Client: My target is a winged helix-turn-helix domain-containing protein from Alicyclobacillus tolerans: MIESYTLSLGDDCILDVVGETLIKDGISIRLSRIQCRILHYMAEHLGQPVTNEELMQYVWGNESTVTKRELYVYINRIRKRLEQDYRHPQYLFSLRGLGYVLYPRAIKEAH

The starting design is an 84-residue minibinder: EKILAGPFSEDEGGNIYILRDPDDDEDPLELIRDKDNKYTVKLEGDPIEKAVITKLSNDKIKAEFTEIDDGETETVILIRKPPQ

The two are predicted to dock like this:
Amino acid sequence: MIESYTLSLGDDCILDVVGETLIKDGISIRLSRIQCRILHYMAEHLGQPVTNEELMQYVWGNESTVTKRELYVYINRIRKRLEQDYRHPQYLFSLRGLGYVLYPRAIKEAH
Amino acid sequence: EKILAGPFSEDEGGNIYILRDPDDDEDPLELIRDKDNKYTVKLEGDPIEKAVITKLSNDKIKAEFTEIDDGETETVILIRKPPQ
Repeated sequence: MIESYTLSLGDDCILDVVGETLIKDGISIRLSRIQCRILHYMAEHLGQPVTNEELMQYVWGNESTVTKRELYVYINRIRKRLEQDYRHPQYLFSLRGLGYVLYPRAIKEAH
Repeated sequence: EKILAGPFSEDEGGNIYILRDPDDDEDPLELIRDKDNKYTVKLEGDPIEKAVITKLSNDKIKAEFTEIDDGETETVILIRKPPQ
């Protein structure tokens, strides 16, 4: 039996936590372990702001020397996989100085 | 003043590469020299930060990063990666 754990990020977008893969519009995109861990936490808080401190604690723990800048680099790595244009994000927004929020992709209307 | 994980290396053109933890299957950051000690930090070819680099020793640099999006700054000390 193969175990899996997936989280929906909205229409045609699924995070496969065990596989460390973003399935977007039917296309599988590999994530690094850290990218997956960040996205996983945000997916469990979909639509809710999460602080820099919450993310860093979840991903790297309380004793890490990781900084907000290093988180910023990882957020940009995730945006390059998740967004159509990472400079104009539609789903993963920065909350200047506070943290980030991940919104679900809108459900497309059937025709 | 802290020495952060993530050693750096340099190429023949003076561009700097910041390397990540071996367990962190990530591409390195590229610091492309603009002029003198000023660099553009690129992630997969796209600018995300600016950097000002100060040489502290043959194996140690101080880097002041400024995020392009928000203007947030952070200063770190980086150690040269040993030859492989």

Where does it sit?

Consultant: Mainly on the target's helical stretch from Arg69 to Arg81, which is rich in basic and aromatic side chains. All structures and binding effects here are computed predictions, not laboratory measurements. Mutations are in the binder, and each variant is compared with the parent, the best design so far.

Client: How would you classify Asp69→Glu?

Consultant: As strongly affinity-enhancing, in the prediction. The binder's loop aspartate only grazes the target's Tyr72 and Arg79, whereas glutamate packs against Tyr72 and forms a salt bridge with Arg79. The extra methylene probably makes those contacts easier. This becomes the parent.

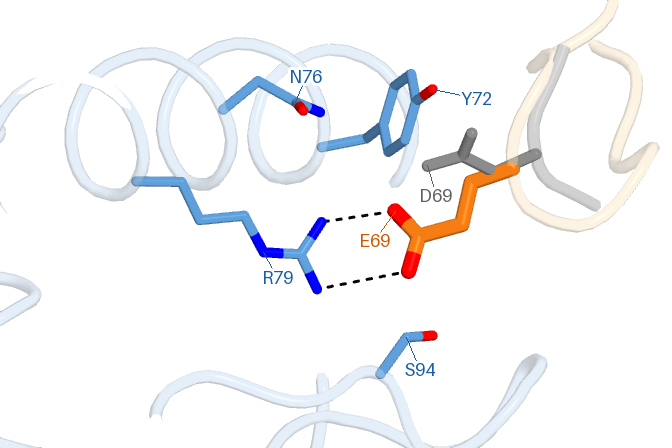
Asp69→Glu beside target Tyr72 and Arg79, with the old side chain gray, the new one orange and target residues blue. Each close-up shows one of several predicted models, with close polar atoms joined by dashes; only those that persist from model to model count as bonds in the text.

Client: Would Asp46→Asn + Ile48→Met + Glu74→Lys help or hurt?

Consultant: Hurt badly, by prediction, and no reliable pose emerges. In the parent these strand residues all engage the target: Asp46 pairs with Lys80, Ile48 rests on Tyr72, Val73 and Asn76, and Glu74 contacts Thr67 and Arg69. Losing acids opposite a basic surface may be costly, but no single mutation can be blamed.

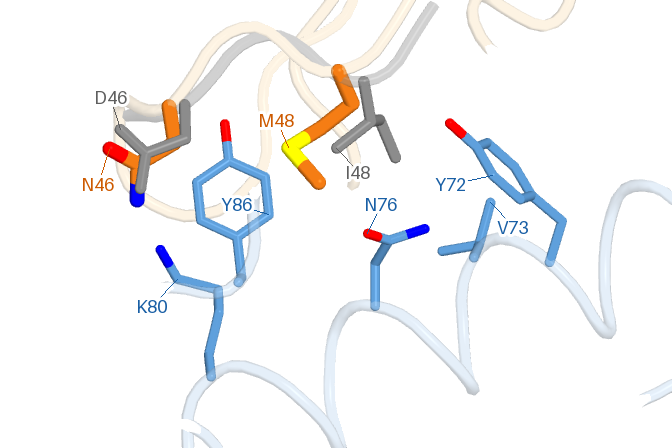
Ile48→Met and Asp46→Asn, laid onto the parent's pose, near target Tyr72, Asn76 and Lys80.

Client: Briefly, Glu69→His and binding?

Consultant: It greatly impairs predicted binding. Histidine gives up the contacts with target Tyr72 and Arg79 and only brushes Arg87. Its mostly neutral ring is presumably a poor substitute for a carboxylate facing arginine.

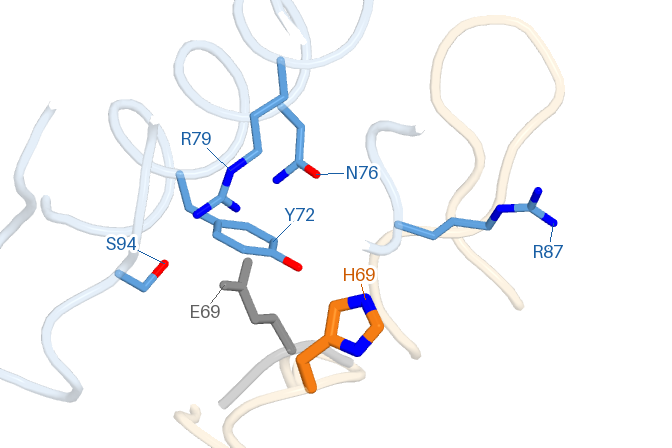
Glu69→His near target Tyr72, Arg79 and Arg87.

Client: Does Leu4→Lys + Arg20→Lys + Ile32→Val undermine what the parent does well?

Consultant: No, it is predicted to build on it, and all three carry forward. In the binder's loops, Lys4 packs against target Thr65, which leucine hardly reached, while Lys20 loses arginine's salt bridge to target Glu70. Strand position 32 has no stable target contact either way. These contacts neither clearly explain the gain nor show which mutation earns it.

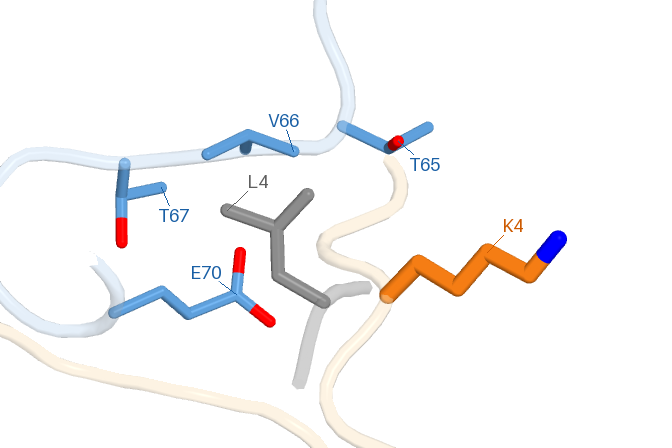
Leu4→Lys near target Thr65 and Thr67.

Client: After Lys42→Tyr, how well does it bind?

Consultant: Probably far less well, as the model finds no dependable pose. The binder's Lys42 lies on a strand without any lasting target contact, so contacts don't explain this. Tyrosine might disturb the neighboring interface residues.

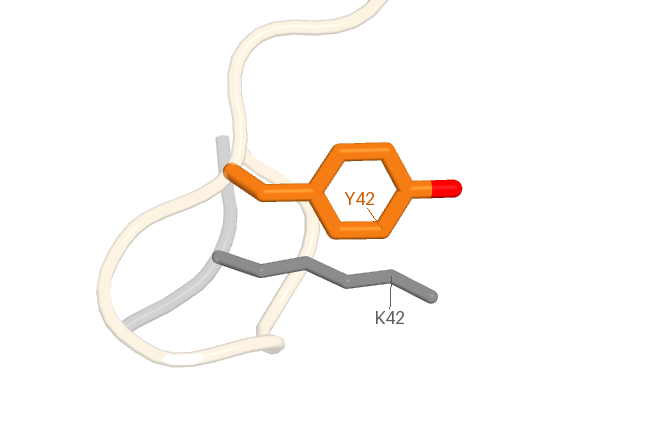
Lys42→Tyr laid onto the parent's pose, with no target residue close enough to draw.

Client: Is binding preserved with Glu49→Asp + Ile68→Glu + Asp70→Arg?

Consultant: No, predicted binding falls sharply. The binder's Asp49 keeps the salt bridge to target Arg69 but loses the packing on Tyr72, and position 68 loses its faint touch on that ring. Arg70 lies against Tyr72, abandoning aspartate's contacts with target Ser94 and Arg96. Charge repulsion is plausible, though the mutations can't be separated.

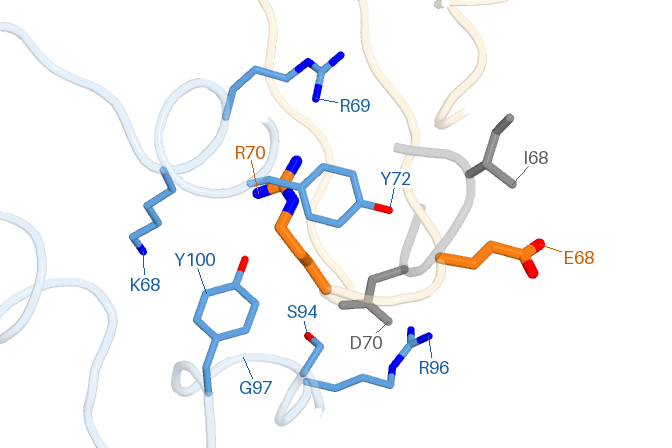
Asp70→Arg and Ile68→Glu near target Tyr72, Ser94 and Arg96.

Client: Is Ile48→Tyr enhancing, reducing or neutral?

Consultant: Strongly affinity-reducing, as modelled. Tyrosine still packs on target Tyr72 and Asn76, adding a hydrogen bond to Asn76 and contact with Tyr86. However, isoleucine's backbone hydrogen bond to Tyr72 disappears, as does the binder's Glu49 packing on Arg69 and Tyr72. The bulky ring seems to gain contacts by unsettling the strand.

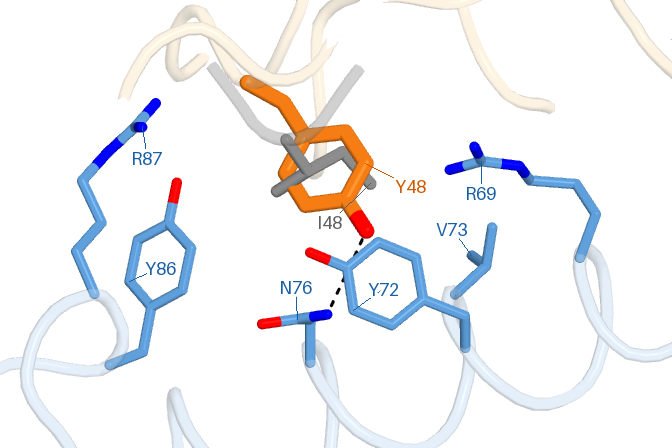
Ile48→Tyr among target Tyr72, Asn76 and Tyr86.

Client: Does Leu29→Gly + Glu69→Asp + Glu74→Ser help or hurt?

Consultant: It is expected to hurt a great deal. Glycine removes the binder's packing on target Val73, and serine loses Thr67 and scarcely meets Arg69. Asp69 does retain the contacts with target Tyr72 and Arg79 here, so the shorter acid can reach them. Each mutation's share of the loss is unknown.

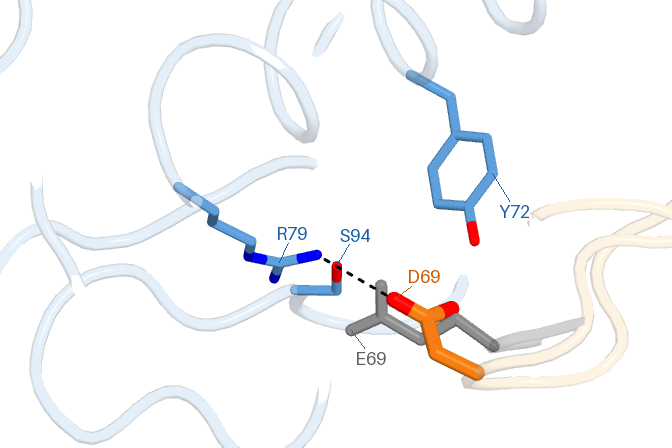
Glu69→Asp beside target Tyr72 and Arg79.

Client: In short, what does Ile3→Val do to binding?

Consultant: Nothing appreciable is predicted. Valine in this binder loop settles against target Val66, where isoleucine had no stable contact, but that apparently adds little. The parent keeps Ile3.

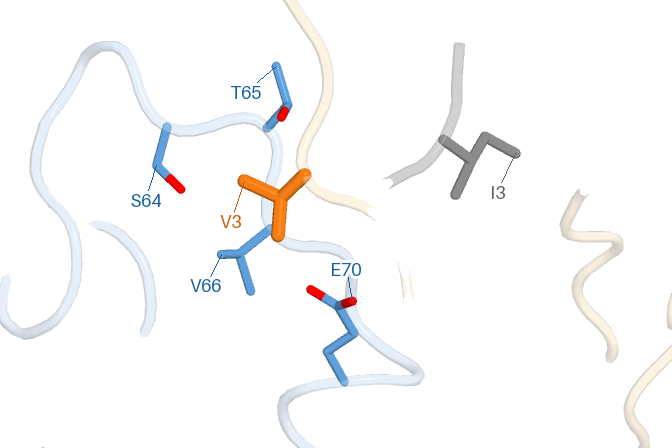
Ile3→Val near target Val66, with the old binder laid onto the new pose.

Client: Does Glu69→Leu undercut the parent?

Consultant: Yes, severely, in the prediction. Leucine leaves target Tyr72 and Arg79 to pack on Arg87, and the binder's Asp70 slips off Arg96. As with histidine, the likely problem is having no negative charge for Arg79.

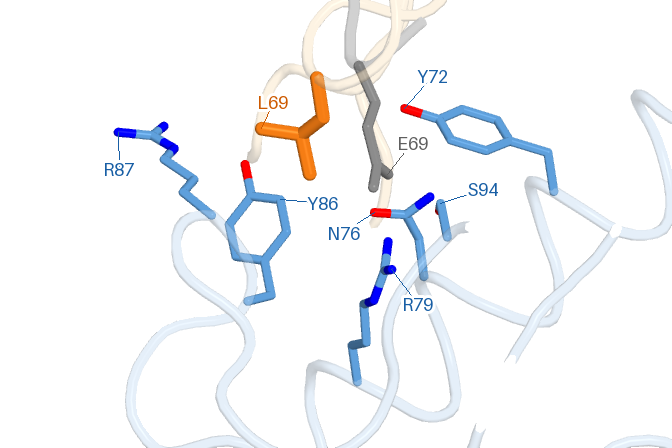
Glu69→Leu near target Tyr72, Arg79 and Arg87.

Client: How well does it bind after Phe65→Trp?

Consultant: Much less well, the model suggests. Both rings pack from the binder's strand against target Arg69, so the contacts give no explanation. The larger indole may simply fit less comfortably.

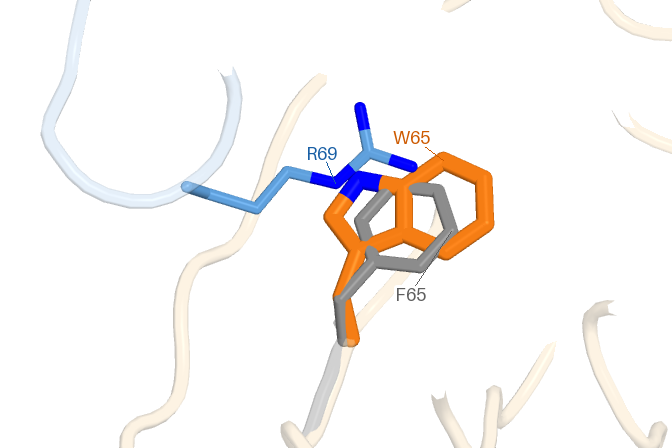
Phe65→Trp beside target Arg69.

Client: Does binding survive Lys4→Glu?

Consultant: Yes, predicted binding is essentially preserved. Glutamate loses lysine's packing on target Thr65, which suggests that neither this contact nor the charge here matters much. Lys4 stays.

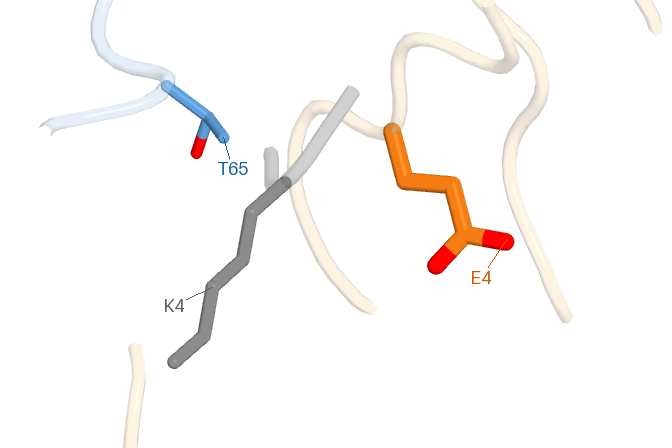
Lys4→Glu near target Thr65.

Client: How do you class Glu49→Arg?

Consultant: As heavily affinity-reducing by prediction, with no credible pose. The binder's Glu49 packs on target Tyr72 and forms a salt bridge with Arg69. Arginine would set like charges together, probably spoiling that fit.

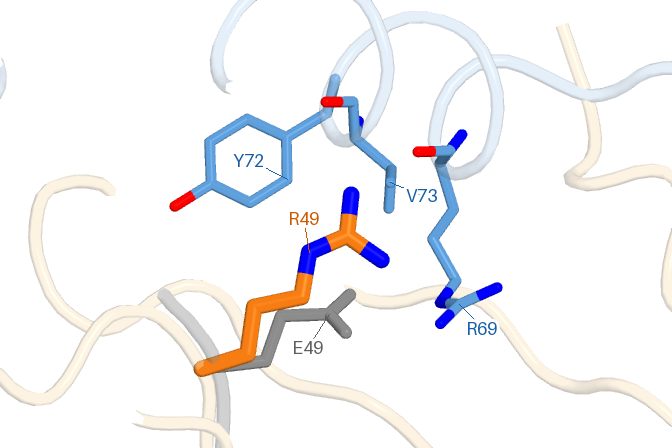
Glu49→Arg laid onto the parent's pose, near target Arg69 and Tyr72.

Client: Would Glu26→Asp help or hurt the interaction?

Consultant: Hurt, according to the model. Aspartate in this binder loop keeps the hydrogen bonds to target Ser32 and Gln35, but loses the Arg77 salt bridge and the packing on Gln35 and Tyr74. Glutamate's length seems necessary to serve both helices.

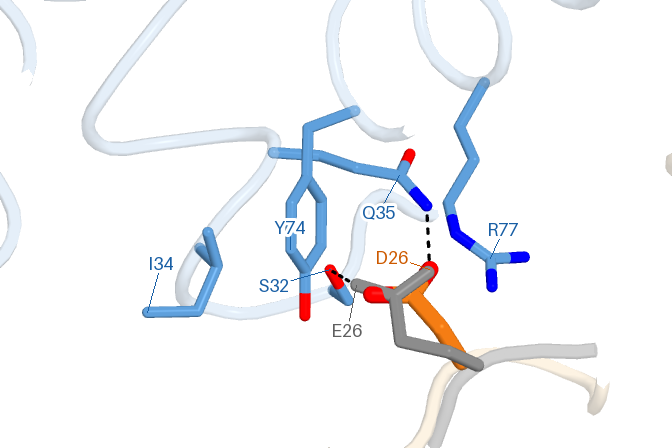
Glu26→Asp among target Ser32, Gln35, Tyr74 and Arg77.

Client: Briefly, Ile48→Arg + Glu49→Leu + Phe65→Gly?

Consultant: That greatly impairs predicted binding and leaves the pose uncertain. The parent's residues cover target Arg69, Tyr72 and Asn76. Adding a positive charge, removing an acid and deleting a ring could each contribute.

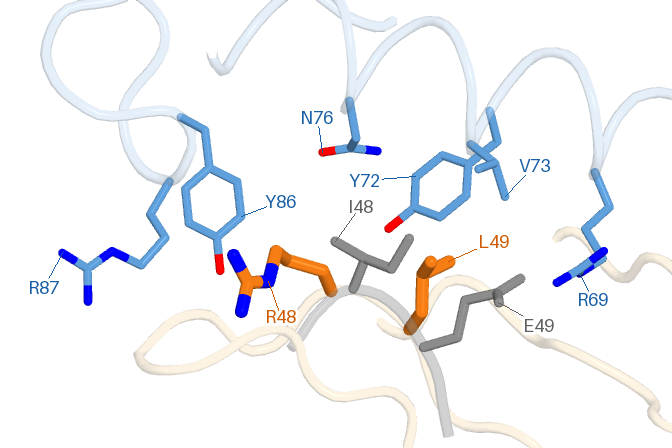
Ile48→Arg and Glu49→Leu, laid onto the parent's pose, near target Arg69, Tyr72 and Asn76.

Client: Does Asn15→Asp undermine the parent?

Consultant: No, it improves predicted binding and becomes the parent. Neither residue at this binder strand position holds a target contact, so the reason is unclear. Extra negative charge might suit the basic site from a distance.

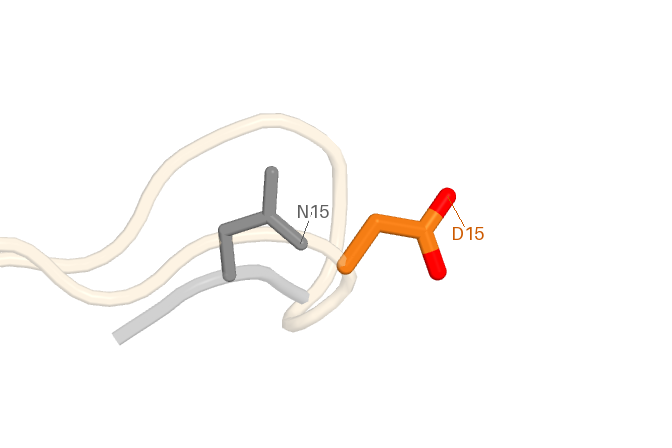
Asn15→Asp, with no target residue close enough to draw.

Client: And how well does it bind after Lys4→Tyr?

Consultant: About as well as before, by prediction. In this parent Lys4 has no persistent target contact, and tyrosine makes none either, again suggesting a tolerant position. Lysine stays.

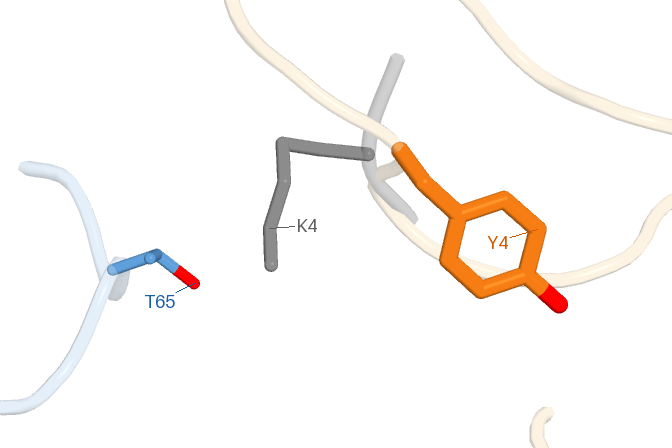
Lys4→Tyr near target Thr65.

Client: Which design comes out best overall?

Consultant: The one with Leu4→Lys + Asn15→Asp + Arg20→Lys + Ile32→Val + Asp69→Glu, predicted to bind far better than the start, with a confidently modelled interface: EKIKAGPFSEDEGGDIYILKDPDDDEDPLELVRDKDNKYTVKLEGDPIEKAVITKLSNDKIKAEFTEIEDGETETVILIRKPPQ

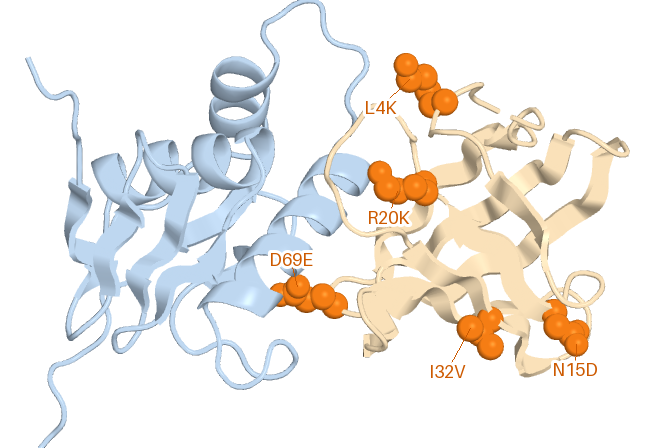
The final complex, with the target pale blue, the binder pale orange and side chains that differ from the start as orange spheres.

Client: So what does this target want from a binder?

Consultant: The predictions favor acids facing its basic residues, especially the binder's Glu69 for Arg79, Glu49 for Arg69 and Glu26 for Arg77. At 26 and 69, glutamate does better than aspartate. The binder's Glu44, Asp46, Asp70 and Glu74 extend that pattern to target Arg81, Lys80, Arg96 and Arg69, though none is tested alone.

They also favor keeping the hydrophobic packing: the binder's Ile48 on target Val73 and Asn76, and Phe65 on Arg69, with Leu29 and Leu43 also lying against that helix. Binder positions 3 and 4 look forgiving. The changes to avoid are larger rings at 48 or 65, tyrosine at 42, a positive charge at 49 and loss of the acid at 69.